Nanobody variants against a GIY-YIG nuclease family protein

The target is a GIY-YIG nuclease family protein from Flavobacteriaceae, possibly a single domain of it. The site is a largely hydrophobic patch of strand residues, together with neighbouring helices and loops.

Target sequence: MHFVYIIHSTIDGSYYIGESSNVSQRLLLHNSKELNIGKSRLKMPWELFFVLETENRTVALKIEMHIKRMKSRKYIQDLKKYPEIGQKLLKKYS

Starting binder, a 121-residue nanobody (VHH): QVQLVESGGALVQPGGSLRLSCAASGFISGVYSMRWYRQAPGKEREWVAYILPKFGQISYEDSVKGRFTISRDDARNTVYLQMNSLKPEDTAVYYCAKFDILSPSPETFSWGQGTQVTVSS

Predicted starting complex, target first:
Amino acid sequence: MHFVYIIHSTIDGSYYIGESSNVSQRLLLHNSKELNIGKSRLKMPWELFFVLETENRTVALKIEMHIKRMKSRKYIQDLKKYPEIGQKLLKKYS
Amino acid sequence: QVQLVESGGALVQPGGSLRLSCAASGFISGVYSMRWYRQAPGKEREWVAYILPKFGQISYEDSVKGRFTISRDDARNTVYLQMNSLKPEDTAVYYCAKFDILSPSPETFSWGQGTQVTVSS
């Protein structure tokens, strides 16, 4: 199992898009003052906004890249609101 | 902490229908999926369907698409698998599982004990 995940900053409402086989571990890392060395550190705490299960890492990477290229808060909000968007992405990139 | 109990397995003829139930006991919250797996004799356990209620996600293994439907009754903490157009190849022990997406362990599943489905003339 792999996942595309989106987390939402409680500080400024920005989004971070990633992929992982372990979303829980990634969320803990994003919220760790000690372990987070990335750009997401400046906007902790983060909360889970959206998750999509994919069959493997390759599909997750393609969908992650697609979502990042859209550069659209509206698109990210629509992913959560309209489950059919995620289903179309799974079909397209599987 | 969470206990899952499957029911509804039976012997049915090819082309028949059957509805499996998975009752969950205990406290259920957070971001999780409820899943159906099956294991035929001498084969590995395989995924059949899942539902992720928080984000409205449902998915099926290819061989069951259009024949099986997963659904949930929130009031009863129960997940169903409606199985139509049953084939001998669907003969297996069916397992309900809960996967907590925010669990610290990626292998953390809660499993039921299974219910036998037999499709035979």

Numbering is sequential along each chain and follows no antibody scheme. Every structure and every effect on binding described here comes from computation, not from experiment. Each round mutates the parent sequence, meaning the best design so far.

Round 1. The mutation is p.Phe109Leu, in CDR3, where the phenylalanine rests against target Met1. In silico, it should sharply lower affinity for the target. The variant has no reliable binding pose, so its contacts cannot be read. Leucine is still hydrophobic, which suggests that the methionine favors the size or flat face of an aromatic ring.

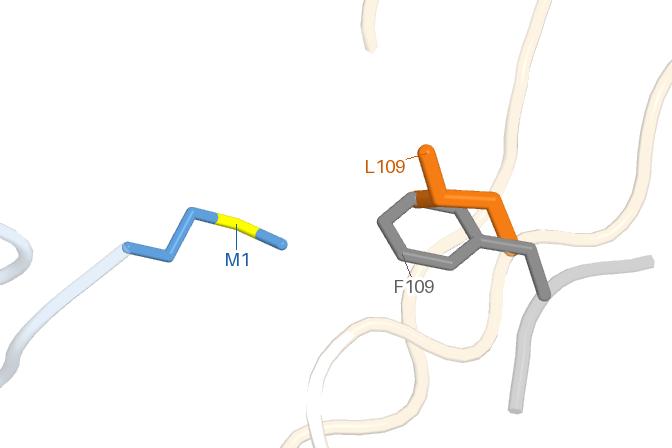
Close-up of p.Phe109Leu beside target Met1, with the old side chain in gray, the new one in orange and the target in blue. In every panel, a dashed line is a polar contact in that particular model; only those that persist from model to model count as bonds in the text.

Round 2. This round pairs p.Arg35His with p.Phe109Lys. Arg35 in CDR1 forms a salt bridge with target Glu53, and Phe109 lies on target Met1. If tested, the pair is predicted to come out far behind the parent sequence. No dependable complex emerges. Histidine is short and mostly uncharged, while lysine brings charge to a nonpolar contact, so either could be responsible.

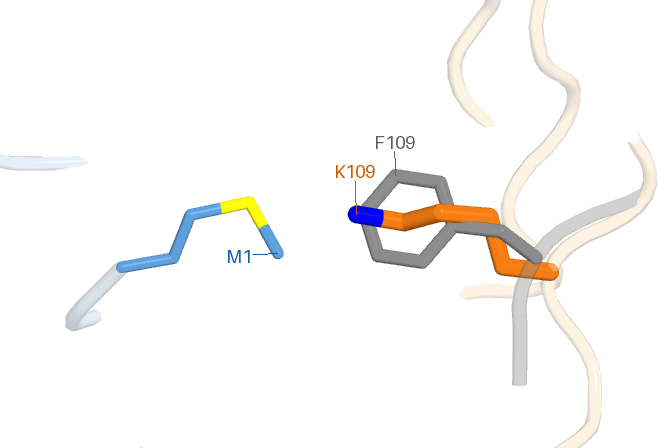
Mutation p.Phe109Lys near target Met1, with the variant overlaid on the parent pose.

Round 3. The mutations are p.Arg35Tyr and p.Gln57Val. Arg35 pairs with target Glu53, while Gln57 in CDR2 hydrogen-bonds to the backbone of target Val51 and leans on target Leu52. With both changes, the modelled binder appears to bind much less tightly. Its placement is uncertain. Tyrosine cannot form the salt bridge, nor valine the side-chain hydrogen bond, but their effects cannot be separated.

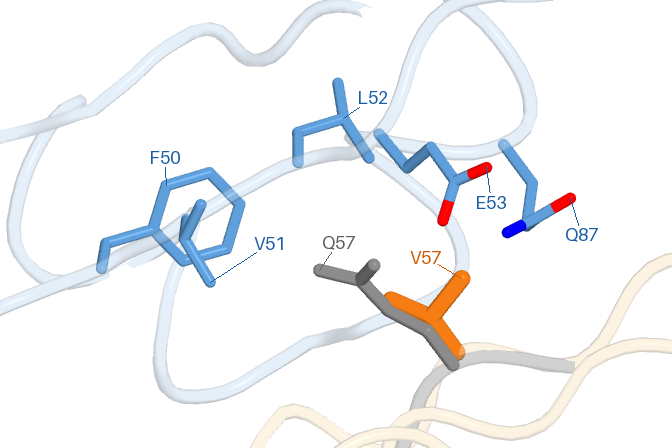
Mutation p.Gln57Val overlaid on the parent pose, near target Val51, Leu52 and Glu53.

Round 4. Here p.Leu52Val accompanies p.Ser103Thr. Binder Leu52 in CDR2 grazes target Val51, and Ser103 in CDR3 makes a backbone hydrogen bond to target Ser24. Bottom line on the pair: poorer predicted binding. Thr103 keeps the bond, and Val52 has no lasting contact with the target. Both new side chains branch close to the backbone, and either might disturb the shape of its loop.

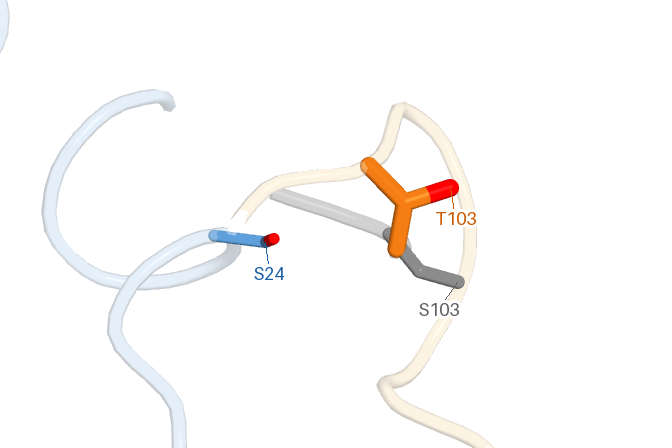
Mutation p.Ser103Thr beside target Ser24.

Round 5. The mutation p.Leu52Ile replaces the binder leucine that brushes target Val51 with its isomer. I'd call it a predicted winner for binding the target, and it enters the parent sequence. Ile52 itself only skims target Glu53, but Leu102 in CDR3 gains packing against target Val23 and Leu27. The benefit therefore seems indirect, perhaps from a small change in how the loops sit.

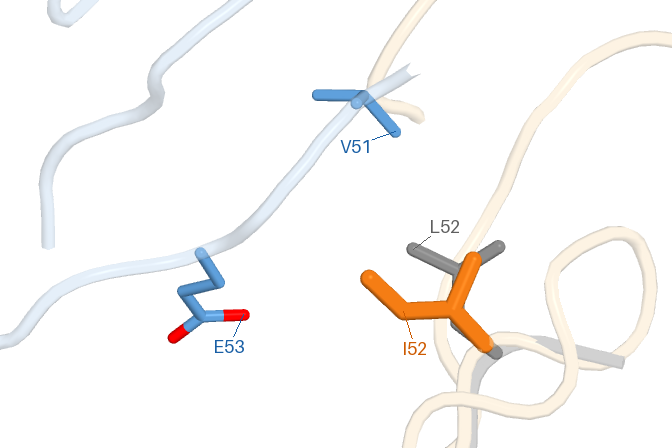
Mutation p.Leu52Ile with target Val51 and Glu53.

Round 6. CDR3 receives p.Phe99Trp and p.Ser103Tyr. Phe99 sits against target Met1 and Phe3, and the Ser103 backbone bonds to target Ser24. According to the structural model, the pair greatly decreases binding to the target. There is no trustworthy pose to inspect. Both side chains grow, so crowding at either position is plausible.

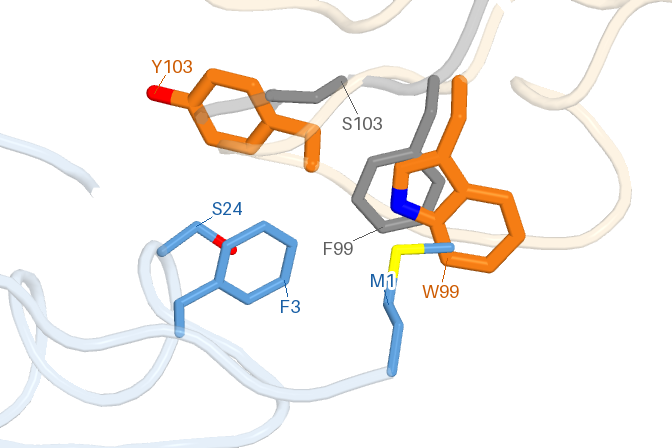
Mutations p.Phe99Trp and p.Ser103Tyr with target Met1, Phe3 and Ser24.

Round 7. The mutation p.Val31Arg changes a CDR1 residue that contacts target Leu48. In silico, it should lower affinity substantially. The binder no longer takes a well-defined position. A long, charged side chain is probably a poor fit where a compact nonpolar one meets leucine.

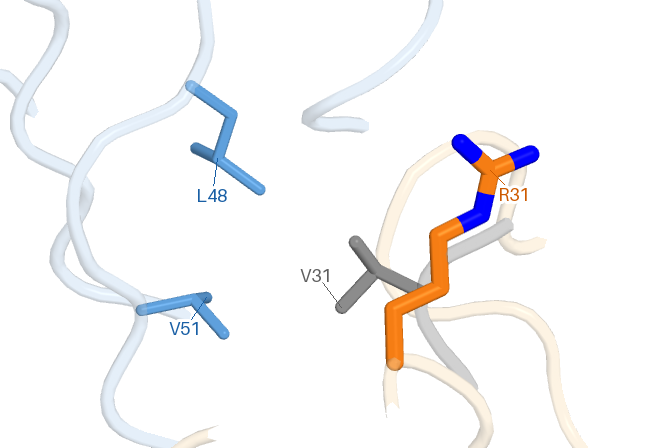
Mutation p.Val31Arg overlaid on the parent pose, near target Leu48 and Val51.

Round 8. This round combines p.Ile58Leu and p.Phe99Trp. Ile58 in CDR2 hydrogen-bonds through its backbone to target Gln87, and Phe99 covers target Met1 and Phe3. If tested, the variant is expected to fall far behind the parent sequence. Its contacts are too uncertain to describe. Tryptophan is shared with round 6, which casts suspicion on its bulk, although neither round isolates it.

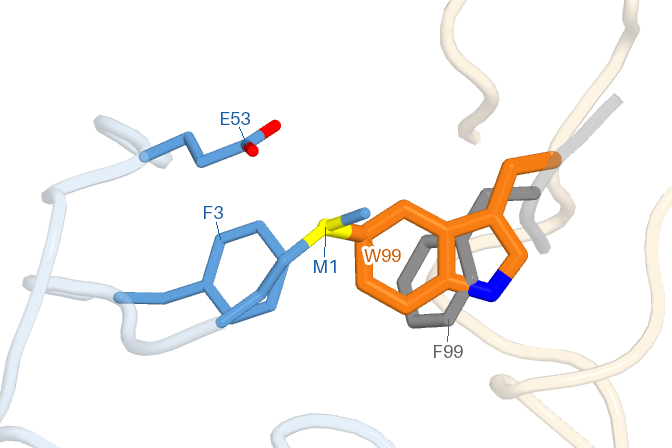
Mutation p.Phe99Trp among target Met1, Phe3 and Glu53.

Round 9. The mutation is p.Glu107Gln, at a CDR3 glutamate with no persistent target contact. With it, the modelled binder appears to bind the target more tightly, and Gln107 joins Ile52 in the parent sequence. The glutamine settles against target Asn22, while binder Leu102 loses its contact with target Val23. Since the side chain hardly changes size, the likely reason is that a neutral amide is easier to bring against this loop than a charged carboxylate.

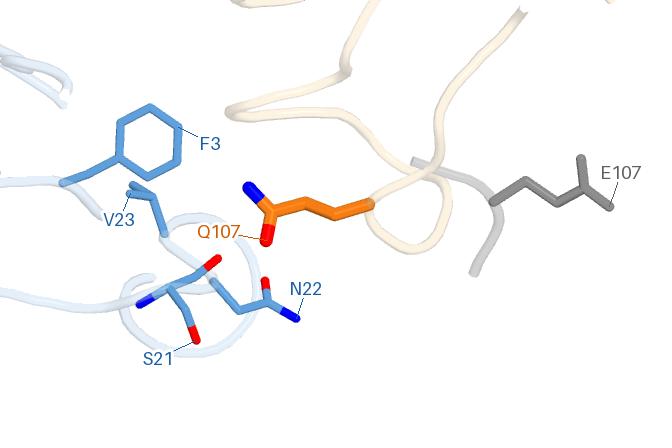
Mutation p.Glu107Gln near target Ser21, Asn22 and Val23, with the earlier binder overlaid on the variant's pose.

Round 10. The mutations are p.Arg35Lys and p.Ile52Leu. Arg35 holds the salt bridge to target Glu53, which binder Ile52 touches only lightly. Bottom line on this combination: much poorer predicted binding. No convincing pose is found. Restoring leucine undoes round 5, but the starting design docks with that leucine, so lysine may also matter. It keeps the charge but lacks arginine's reach and hydrogen-bonding geometry.

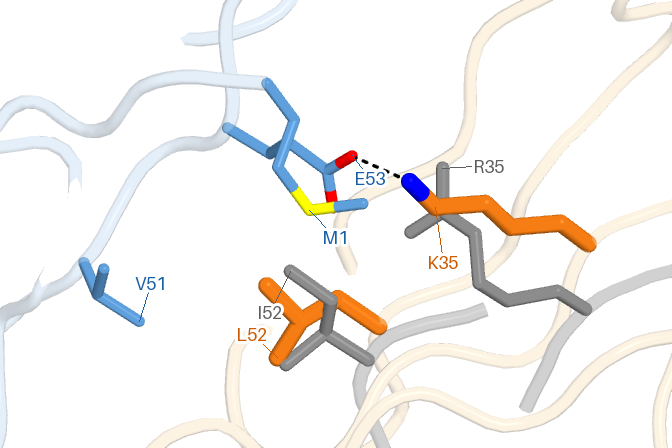
Mutations p.Arg35Lys and p.Ile52Leu with target Met1, Val51 and Glu53.

Round 11. CDR2 receives p.Tyr50His and p.Phe55Glu. Binder Tyr50 lies against target Glu53, and Phe55 spreads over target Leu48, Phe49, Phe50, Val51 and Lys80. I'd call the pair a heavy loser for predicted binding. The model cannot place the variant reliably. Burying glutamate in a mostly nonpolar patch is probably costly even with a lysine nearby, and the smaller ring at binder position 50 may contribute.

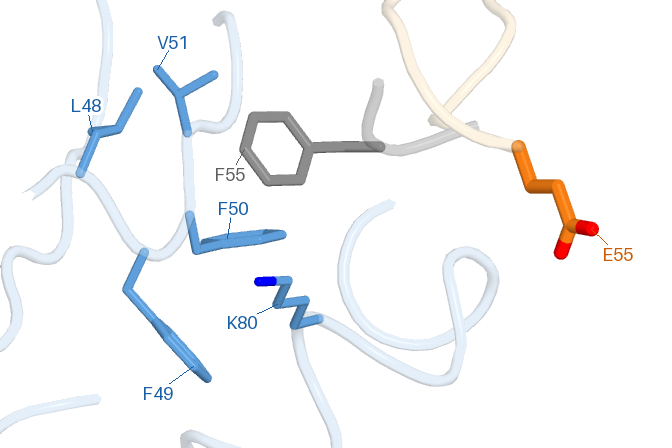
Mutation p.Phe55Glu overlaid on the parent pose, with target Leu48 through Val51 and Lys80.

Round 12. Here p.Val31Asp comes with p.Gln107Asn. Val31 meets target Leu48, and Gln107 meets target Asn22. According to the structural model, the pair decreases binding to the target. Asp31 still lies on Leu48, Asn107 makes no stable target contact, and binder Leu102 regains target Val23. The cost could come from placing charge against leucine, from the lost Asn22 contact, or from both.

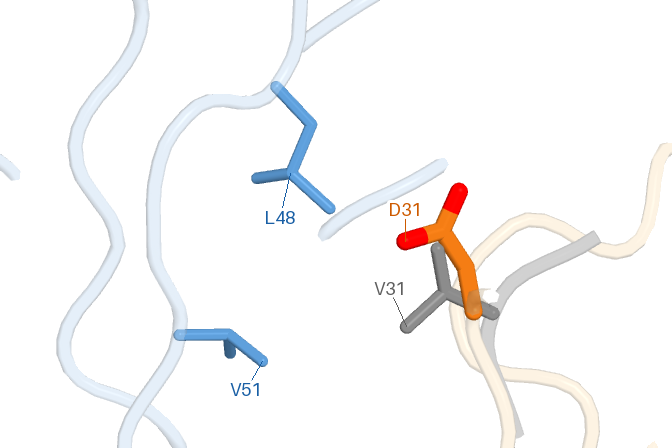
Mutation p.Val31Asp beside target Leu48 and Val51.

Round 13. The mutation p.Gly56Ile adds a side chain to a CDR2 glycine that just reaches target Pro83. In silico, it should lower affinity for the target. Ile56 now packs against Pro83, so the contacts alone do not explain the result. The loop may need a backbone conformation that glycine adopts more easily.

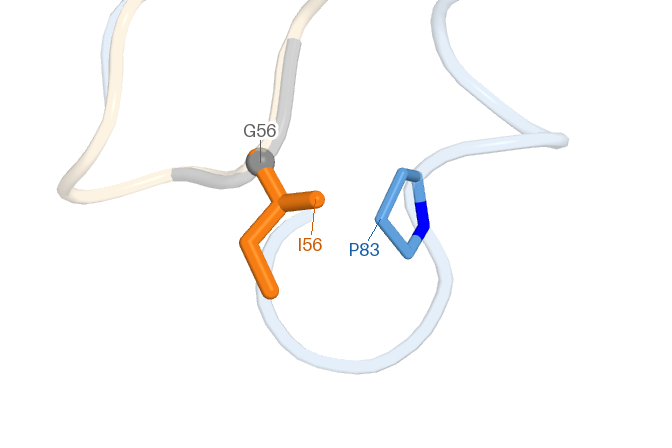
Mutation p.Gly56Ile beside target Pro83.

Round 14. The mutation is p.Ile101Val, in CDR3. Ile101 nestles among target Phe3, Val23 and Val51, and its backbone hydrogen-bonds to target Ser24. If tested, the variant is predicted to finish far behind the parent sequence. It yields no credible binding geometry. Valine is only one carbon smaller, which suggests that this hydrophobic recess must be filled closely.

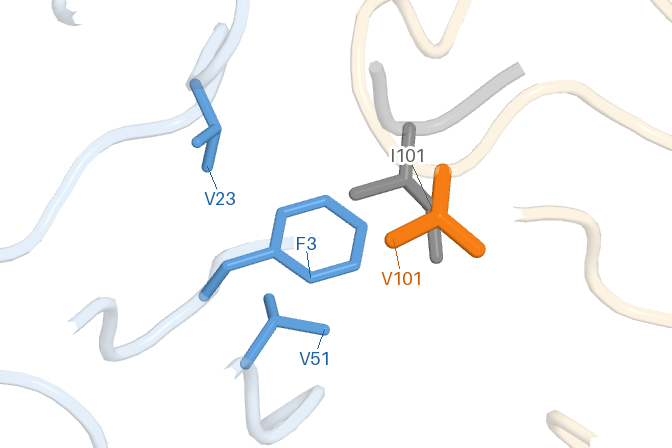
Mutation p.Ile101Val among target Phe3, Val23 and Val51.

Round 15. This round takes p.Ile58Leu alone, at the residue whose backbone bonds to target Gln87. With it, the modelled binder appears to bind about as tightly, and the parent sequence keeps Ile58. Leu58 preserves the bond, as is reasonable for a main-chain interaction. This points to Trp99 as the main problem in round 8, although the parent sequence now differs at position 107.

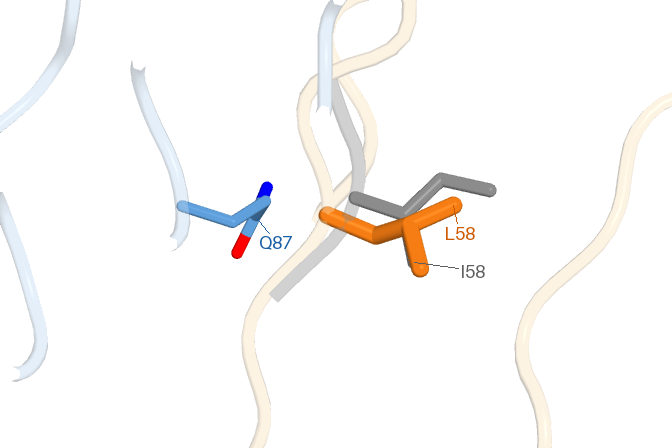
Mutation p.Ile58Leu beside target Gln87.

Round 16. Adjacent CDR3 residues change through p.Pro106Gly and p.Gln107Asn. Pro106 has no consistent target contact, and Gln107 rests on target Asn22. Bottom line on the pair: improved predicted binding, and both enter the parent sequence. Gly106 brushes target Ser24, while Asn107 keeps the Asn22 contact and adds a hydrogen bond to the backbone of target Ser21. Asn107 lacks these contacts in round 12, so glycine may free the loop to position it, but neither mutation is tried alone.

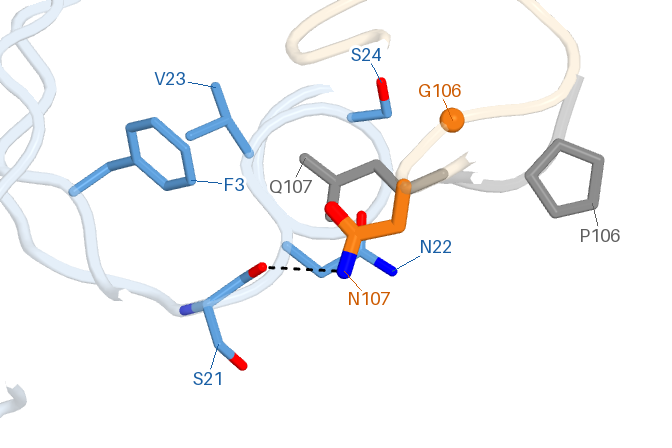
Mutations p.Pro106Gly and p.Gln107Asn with target Ser21, Asn22 and Ser24.

Round 17. The mutation p.Phe99Ile replaces the ring that lies against target Met1 and Phe3. I'd call it a loser for predicted binding. Ile99 keeps Met1 but not Phe3, and binder Asn107 also picks up Met1. Binder Ile101 loses its bond to target Ser24 and its packing with target Val51, and Leu102 parts from target Leu27. The ring seems both to engage Phe3 and to hold the neighbouring CDR3 residues in place.

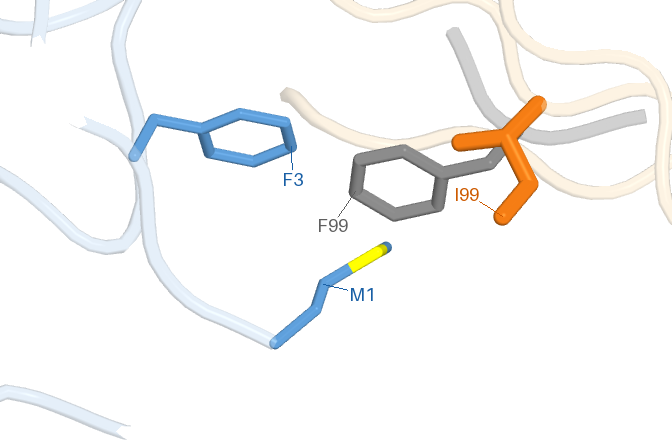
Mutation p.Phe99Ile beside target Met1 and Phe3.

The highest-ranked design is the round 16 variant, which differs from the start by p.Leu52Ile, p.Pro106Gly and p.Glu107Asn. Its predicted binding is far better than that of the start, and its interface is modelled with confidence.

Final sequence: QVQLVESGGALVQPGGSLRLSCAASGFISGVYSMRWYRQAPGKEREWVAYIIPKFGQISYEDSVKGRFTISRDDARNTVYLQMNSLKPEDTAVYYCAKFDILSPSGNTFSWGQGTQVTVSS

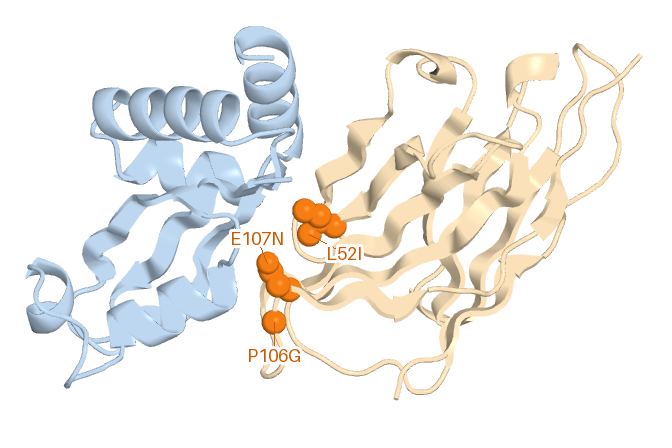
The whole final complex, with the target in pale blue, the binder in pale orange and the side chains that differ from the start as orange spheres.

Against this target, the predictions favor a closely fitted hydrophobic CDR3. Phe99 covers target Met1 and Phe3, Phe109 also meets Met1, and Ile101 fits among target Phe3, Val23 and Val51. Smaller nonpolar replacements fare worse at each of these positions. Binder Leu102 extends the patch to target Leu27 and Leu48, and the backbones of Ile101 and Ser103 bond to target Ser24.

In the other loops, the favored design keeps a small nonpolar Val31 on target Leu48 and an aromatic Phe55 across target Phe49 through Val51 and Lys80. Target Glu53 receives a salt bridge from Arg35, and its backbone hydrogen-bonds with binder Tyr50 and Gln57. The case for binder positions 35, 50, 55 and 57 rests on contacts and paired mutations only.

The predicted gains lie around this core: isoleucine at binder position 52 and a neutral amide at 107, best as asparagine following Gly106. The predictions argue against charge at the hydrophobic contacts, tryptophan at 99, isoleucine in place of Gly56 and, less directly, any of the tried replacements for Arg35.